How does a small protein grip a surface where greasy side chains lie among charged ones, and where every polar group taken out of water needs a new partner? That is the problem posed by a site of strands and loops on the fertility inhibition FinO-like protein from Cyanobacteriota.

The target sequence: MPTPGKLELTIKINEFPANVQTVENGWKQFDIDIGEQIVSVTLKPKVFKKLEQAQENYPMWVAAIAGQMGEKTEKGFVLKEPNVQTFEKKPKEPKEGAAPITSAAS

The starting binder, 94 residues long: GRYRFRADLVDKNGNVIATIPFIAEASPSPDGPNLRRYRLFLPLPKNIELTVTMDLDAYITLRELMREIARNLEEIFTKNITIYLFLEGSDDDQ

In silico complex, binder last:
């Protein structure tokens, strides 16, 4: 019996897609290789702009691309109703975590 | 709860072509009290992280949970792959 719940996928990437194509209505299509599958993503121009802005503004970034599993394709599947959230990735300072070192330093 | 799993991806010839350790976290489902939400956090090659979210019957057994996880992973990675799922640890909260 099929599960009544929702199967939702989030794919995090940290590189700009290599083979972006413009398709109908100005939408942007690209592929994400997740190993044994190629996930096809088609984004509205405004949503794709988030990826462009992250690439343009940050030396390191992560994009979370979320949607549902869609139609099967030759090499994988389509991500249905995709949305994008981007984050700047900053180097962390591991030796100074949150520890209070200033009070003992002198 | 929190579960540590390992999934072996096995092709039609019986070869293990990949092994994926991952975490599954359970939480209340926003869709009602008879459902629990499970999020699977799969680290994949090429610095990709895949999260799979599913809502399942809140009263399923661990065996039923593992069967449903394996079934959904088989759908994601194709029908030519069989998933063998191993429980490697769990936290004892709900």
């Amino acid at each position: 019996m099929p599960t009544p719940g929702k199967l939702e996928l989030t794919i995090k990437i940290n590189e700009f897609p290599a083979n972006v194509q413009t398709v109908e209505n100005g939408w942007k299509q690209f592929d994400i290789d997740i190993g044994e599958q190629i996930v096809s993503v088609t984004l509205k121009p405004k949503v794709f702009k988030k990826l462009e802005q992250a690439q343009e503004n940050y030396p390191m970034w992560v994009a979370a691309i979320a949607g549902q599993m869609g139609e099967k394709t030759e090499k994988g599947f389509v991500l249905k109703e995709p949305n994008v959230q981007t984050f700047e990735k900053k180097p962390k300072e591991p030796k100074e975590g949150a520890a209070p070192i200033t009070s003992a330093a002198s | 709860g929190r579960y540590r799993f390992r999934a072996d991806l096995v092709d039609k010839n019986g070869n293990v072509i990949a092994t994926i350790p991952f975490i599954a976290e359970a939480s209340p489902s926003p869709d009602g009290p008879n459902l629990r939400r499970y999020r699977l956090f799969l680290p994949l090659p090429k610095n990709i992280e895949l999260t799979v979210t599913m809502d399942l019957d809140a009263y399923i057994t661990l065996r039923e949970l593992m069967r449903e996880i394996a079934r959904n992973l088989e759908e994601i990675f194709t029908k030519n792959i069989t998933i063998y799922l191993f429980l490697e640890g769990s936290d004892d909260d709900q």

At the outset, the binder's fourth strand pairs with the backbone of target Glu8, Thr10 and Lys12, while neighbouring strands and a helix supply further contacts. All structures and effects on binding here are computed estimates, not measurements.

Is the p.Val52Phe/p.Asp55Glu variant a stronger binder than the start? No, it is predicted to be weaker. On the binder's fourth strand, Phe52 rests against target Leu7 and Leu9 as valine did, and position 55 still only grazes the target. The binder's helix, however, loses the contacts of Asn72 with target Leu7 and Glu75 with target Met69. Perhaps the ring crowds it away, though this pair alone cannot show that.

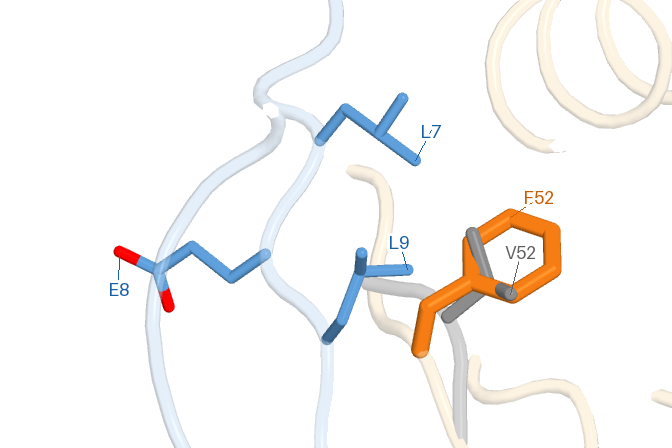
The p.Val52Phe site with target Leu7, Glu8 and Leu9, showing the old side chain in gray, the new in orange and target residues in blue. Each close-up shows one of several predicted models, with close polar atoms joined by dashes; the text goes by what most predictions agree on, which may be fewer bonds.

Is binding gained or reduced with p.Asn47Thr/p.Glu68Gln? Greatly reduced, by prediction, and no reliable bound arrangement emerges. Binder Asn47, in a loop, only brushes target Lys12 and Asn14, and Glu68, on the helix, has no stable partner across the interface. The contacts do not explain this loss.

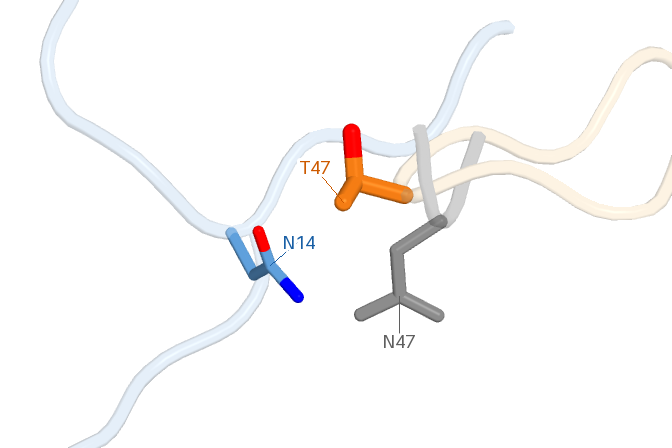
The p.Asn47Thr site beside target Asn14.

How does p.Asp55Glu alone compare with the start? It is expected to bind about as well, and is not kept. Aspartate skims target Thr3, Gly5 and Lys6; the longer glutamate skims only Lys6. Since this mutation makes little difference, Phe52 probably caused the loss in the first step.

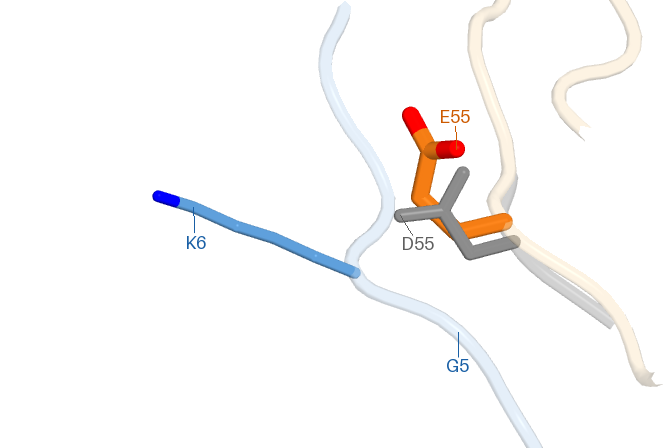
The p.Asp55Glu site with target Gly5 and Lys6.

Does p.Leu44Ile make a stronger binder? No, it is modelled as weaker. Both isomers reach from the binder's third strand to target Ile34, but binder Ile17 now loses touch with target Glu36. Isoleucine branches closer to the backbone, which may disturb nearby packing despite its equal size.

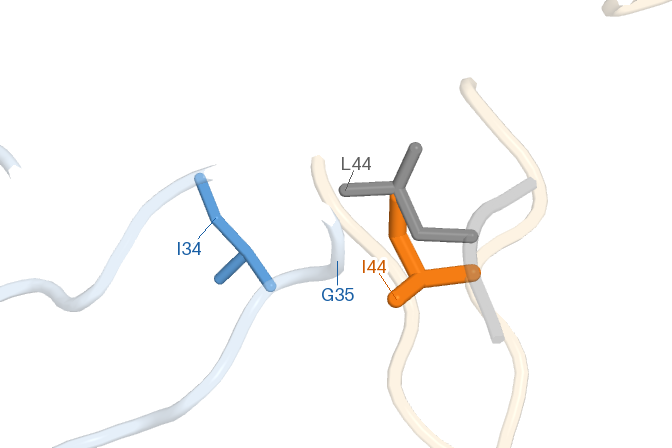
The p.Leu44Ile site with target Ile34 and Gly35.

Do we gain or lose binding with p.Leu50Glu/p.Ile76Thr? We lose heavily in the prediction, which cannot place the binder with confidence. Beforehand, binder Leu50 on the fourth strand lies against target Leu9, and the backbone of helix residue Ile76 hydrogen-bonds to target Gln37. Burying a charge against leucine is costly, and threonine offers less greasy surface than isoleucine, so either could be responsible.

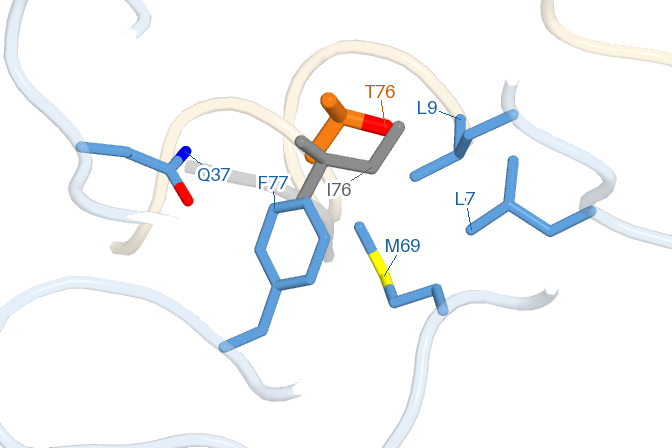
The p.Ile76Thr site amid target Leu7, Leu9, Gln37, Met69 and Phe77.

How does p.Glu49Tyr/p.Glu68Arg bind compared with the start? Far more weakly, according to the model. Binder Tyr49 preserves the fourth strand's backbone hydrogen bond to target Lys12, and Arg68 reaches target Pro2, where glutamate had no lasting contact. Nothing in these contacts accounts for the drop, although reversing a charge might unsettle the helix.

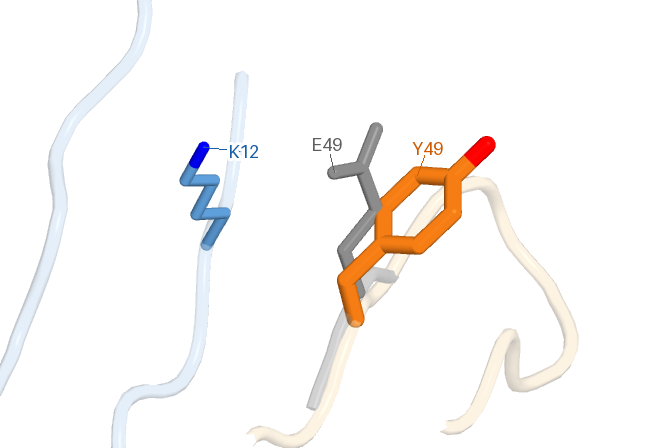
The p.Glu49Tyr site opposite target Lys12.

Is p.Leu56Phe a stronger binder? No, its predicted binding is weaker. Leu56, on the binder's fourth strand, leans on target Thr3, whereas phenylalanine finds no steady partner, and binder Ile17 again parts from target Glu36. The rigid ring may simply not fit where leucine does.

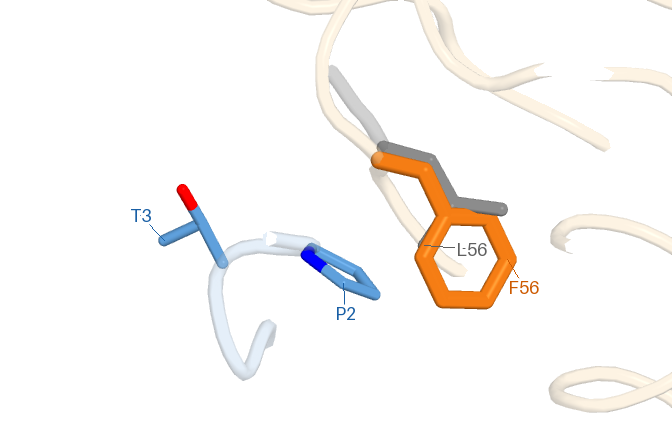
The p.Leu56Phe site near target Pro2 and Thr3.

Does binding rise or fall with p.Ile48Gln? Neither; it is computed to be about the same. Ile48, on the binder's fourth strand, lightly touches target Ile11, Lys12 and Ile32 through Ile34, while glutamine settles against target Ile13. The position apparently tolerates a polar side chain, but the start remains the best design so far.

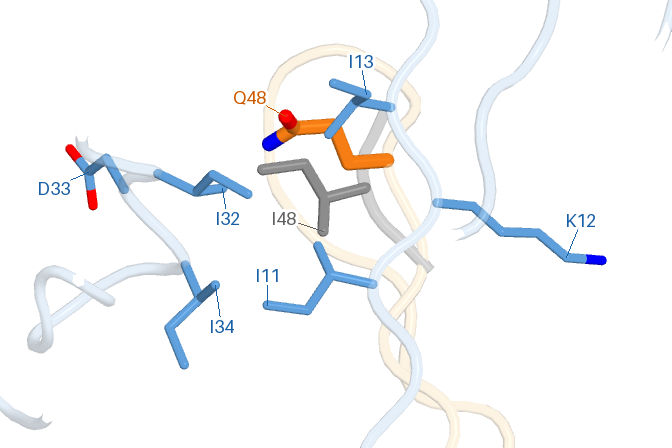
The p.Ile48Gln site with target Ile11, Lys12, Ile13, Ile32, Asp33 and Ile34.

How does p.Ile17Thr/p.Glu49Met compare? It is predicted to bind much as the start does, and is set aside. On the binder's second strand, the smaller Thr17 loosens the contact with target Glu36. Binder Met49 keeps the backbone bond to target Lys12 and adds packing against it, while binder Thr78 gains a hydrogen bond to target Gln37. Gains and losses may cancel.

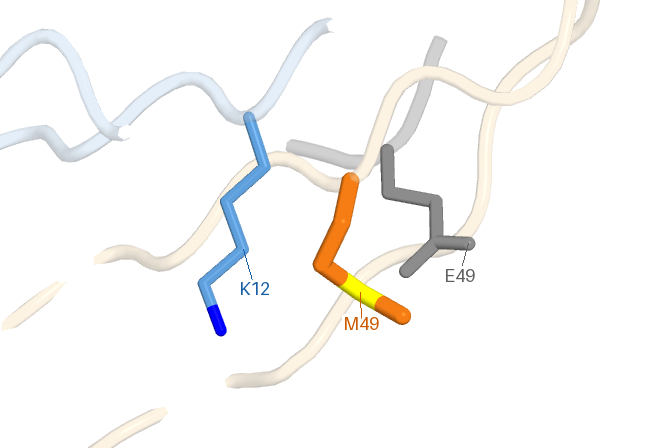
The p.Glu49Met site beside target Lys12.

Is the p.Glu75Leu/p.Ile76Gln variant stronger? No, it is predicted to be far weaker, with no dependable model of the complex. In the starting helix, Glu75 lies against target Met69 and bonds through its backbone to target Lys72, while the Ile76 backbone bonds to target Gln37. Reversing the polar and greasy character of these neighbours plausibly unseats the helix, though we cannot divide the blame.

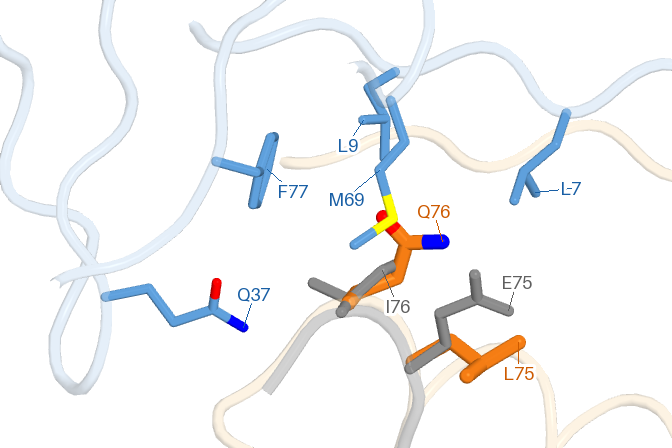
The p.Glu75Leu/p.Ile76Gln sites with target Leu7, Leu9, Gln37, Met69 and Phe77.

Is binding gained or reduced with p.Ala18Arg/p.Asn47Gly? Gained, in the prediction, and both mutations carry forward. Ala18, on the binder's second strand, has no stable target contact. Arginine reaches a target loop, hydrogen-bonding to the Ile34 backbone, lying against Gly35 and forming a salt bridge with Glu36. Binder Gly47 merely brushes target Lys12, and binder Ile76 loses its bond to target Gln37. A long cation suits this acidic loop, but arginine's share of the gain is not isolated.

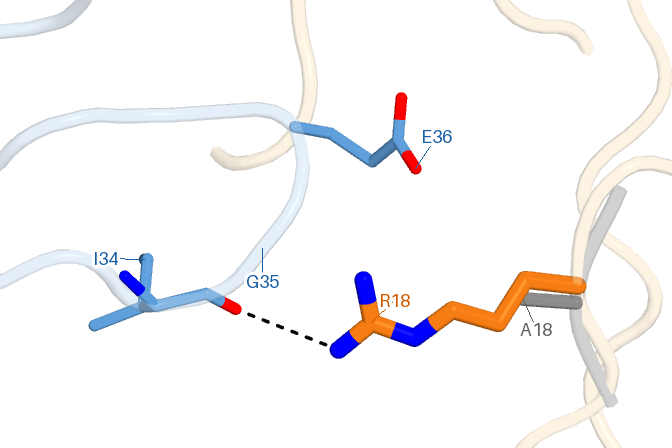
The p.Ala18Arg site with target Ile34, Gly35 and Glu36.

How does p.Phe77Arg bind relative to this new best design so far? Much more weakly, the model suggests. Phe77 on the binder's helix rests against target Glu36; with arginine, no convincing complex forms. A nearby acid might seem inviting, but this position probably needs a hydrophobic side chain to seat the helix.

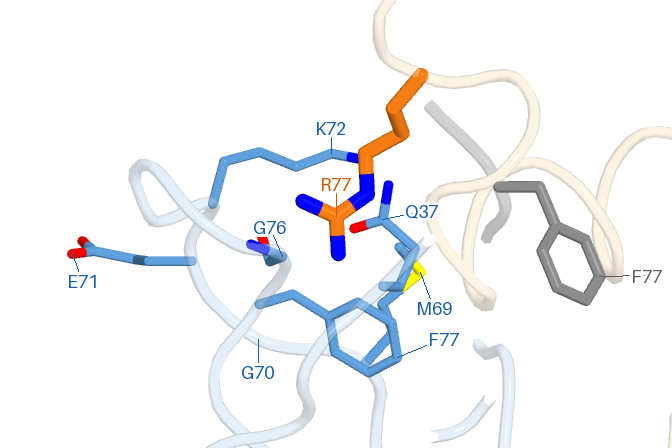
The p.Phe77Arg variant laid onto the earlier design's pose, with target Gln37, Met69, Gly70, Glu71, Lys72, Gly76 and Phe77.

Is p.Thr51Ile a stronger binder? Yes, it is predicted to be stronger, and we keep it. This fourth-strand position retains its backbone bond to target Thr10 and now also presses against target Lys12, although a salt bridge between binder Glu75 and target Lys72 drops out. Isoleucine shares threonine's strand-friendly branching, and its extra hydrocarbon probably suits the greasy stem of lysine.

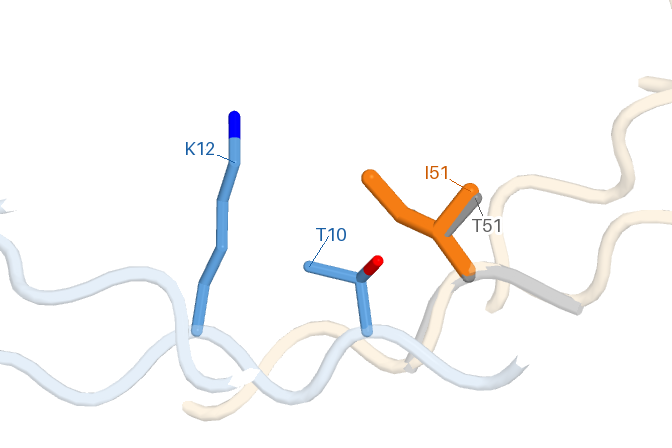
The p.Thr51Ile site opposite target Thr10 and Lys12.

Does binding rise or fall with p.Ile51His/p.Val52Lys? Predicted binding falls sharply, and the binder's placement becomes uncertain. The pair removes the side chains that meet target Lys12 and Leu9, respectively. Lysine's charge against leucine is a likely penalty, but histidine may contribute too.

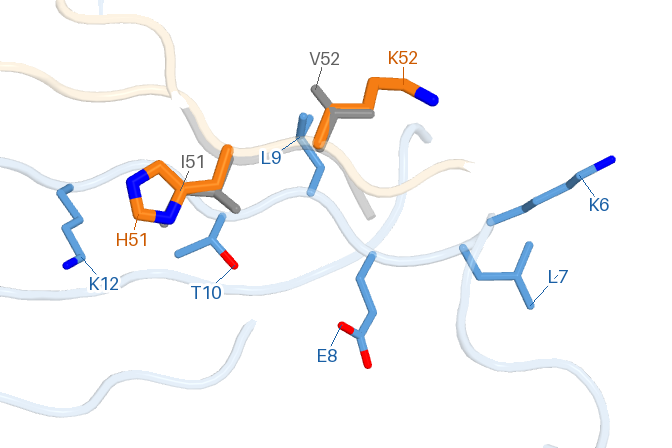
The p.Ile51His/p.Val52Lys sites with target Lys6, Leu7, Glu8, Leu9, Thr10 and Lys12.

How does p.Ile51Trp compare with the best design so far? It is expected to bind more weakly, so isoleucine stays. Tryptophan retains the backbone bond to target Thr10 and the packing against target Lys12, and even adds packing against Thr10. The contacts alone do not explain the loss; perhaps the bulky ring sits less comfortably on the paired strands.

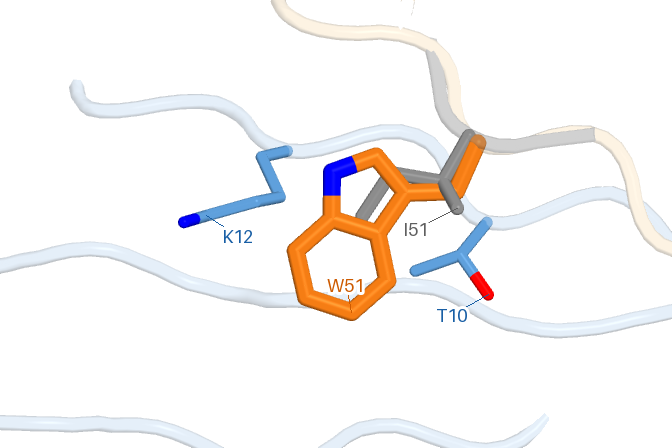
The p.Ile51Trp site with target Thr10 and Lys12.

Does p.Phe77Leu make a stronger binder? Yes, by prediction, and it is kept. Binder Phe77 lies against target Glu36 and bonds through its backbone to target Gln37, whereas leucine only grazes these and target Ile34. Elsewhere, binder Asp55 gains packing against target Gly5 and a backbone bond with target Lys6, and the backbone of binder Glu75 bonds to target Gln37, though binder Arg18 loses its bond to target Ile34. A smaller hydrophobic residue may let the interface resettle and lengthen the strand pairing.

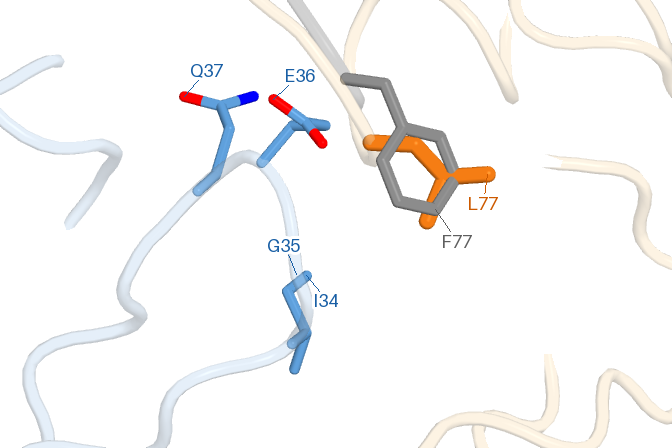
The p.Phe77Leu site with target Ile34, Gly35, Glu36 and Gln37.

The best design overall carries p.Ala18Arg/p.Asn47Gly/p.Thr51Ile/p.Phe77Leu. It is predicted to bind far better than the start, with a confidently modelled interface.

Its sequence: GRYRFRADLVDKNGNVIRTIPFIAEASPSPDGPNLRRYRLFLPLPKGIELIVTMDLDAYITLRELMREIARNLEEILTKNITIYLFLEGSDDDQ

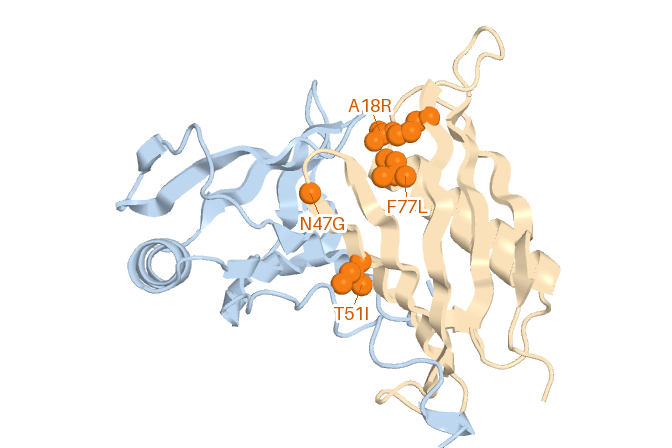
The whole final complex, with the target pale blue, the binder pale orange and side chains that differ from the start as orange spheres.

What, then, does this target want? The predictions favor a binder strand whose positions 49, 51, 53 and 55 pair with the backbone of target Lys12, Thr10, Glu8 and Lys6. Moderately sized hydrophobic side chains accompany it: binder Ile51 against target Lys12, Val52 against Leu9, Met54 against Leu7 and, from the third strand, Leu44 against Ile34. On the binder's helix, Glu75 meets target Met69 and, in the final model, again forms a salt bridge with Lys72, while Ile76 covers target Leu9 and Phe77. The predictions also favor leucine at binder position 77, and arginine at 18 together with glycine at 47.

They disfavor large rings at binder positions 51, 56 and probably 52, isoleucine at 44 and arginine at 77. Polar replacements at 50, 52 and 76, and changes to Glu68, also look risky, though that evidence comes only from paired mutations.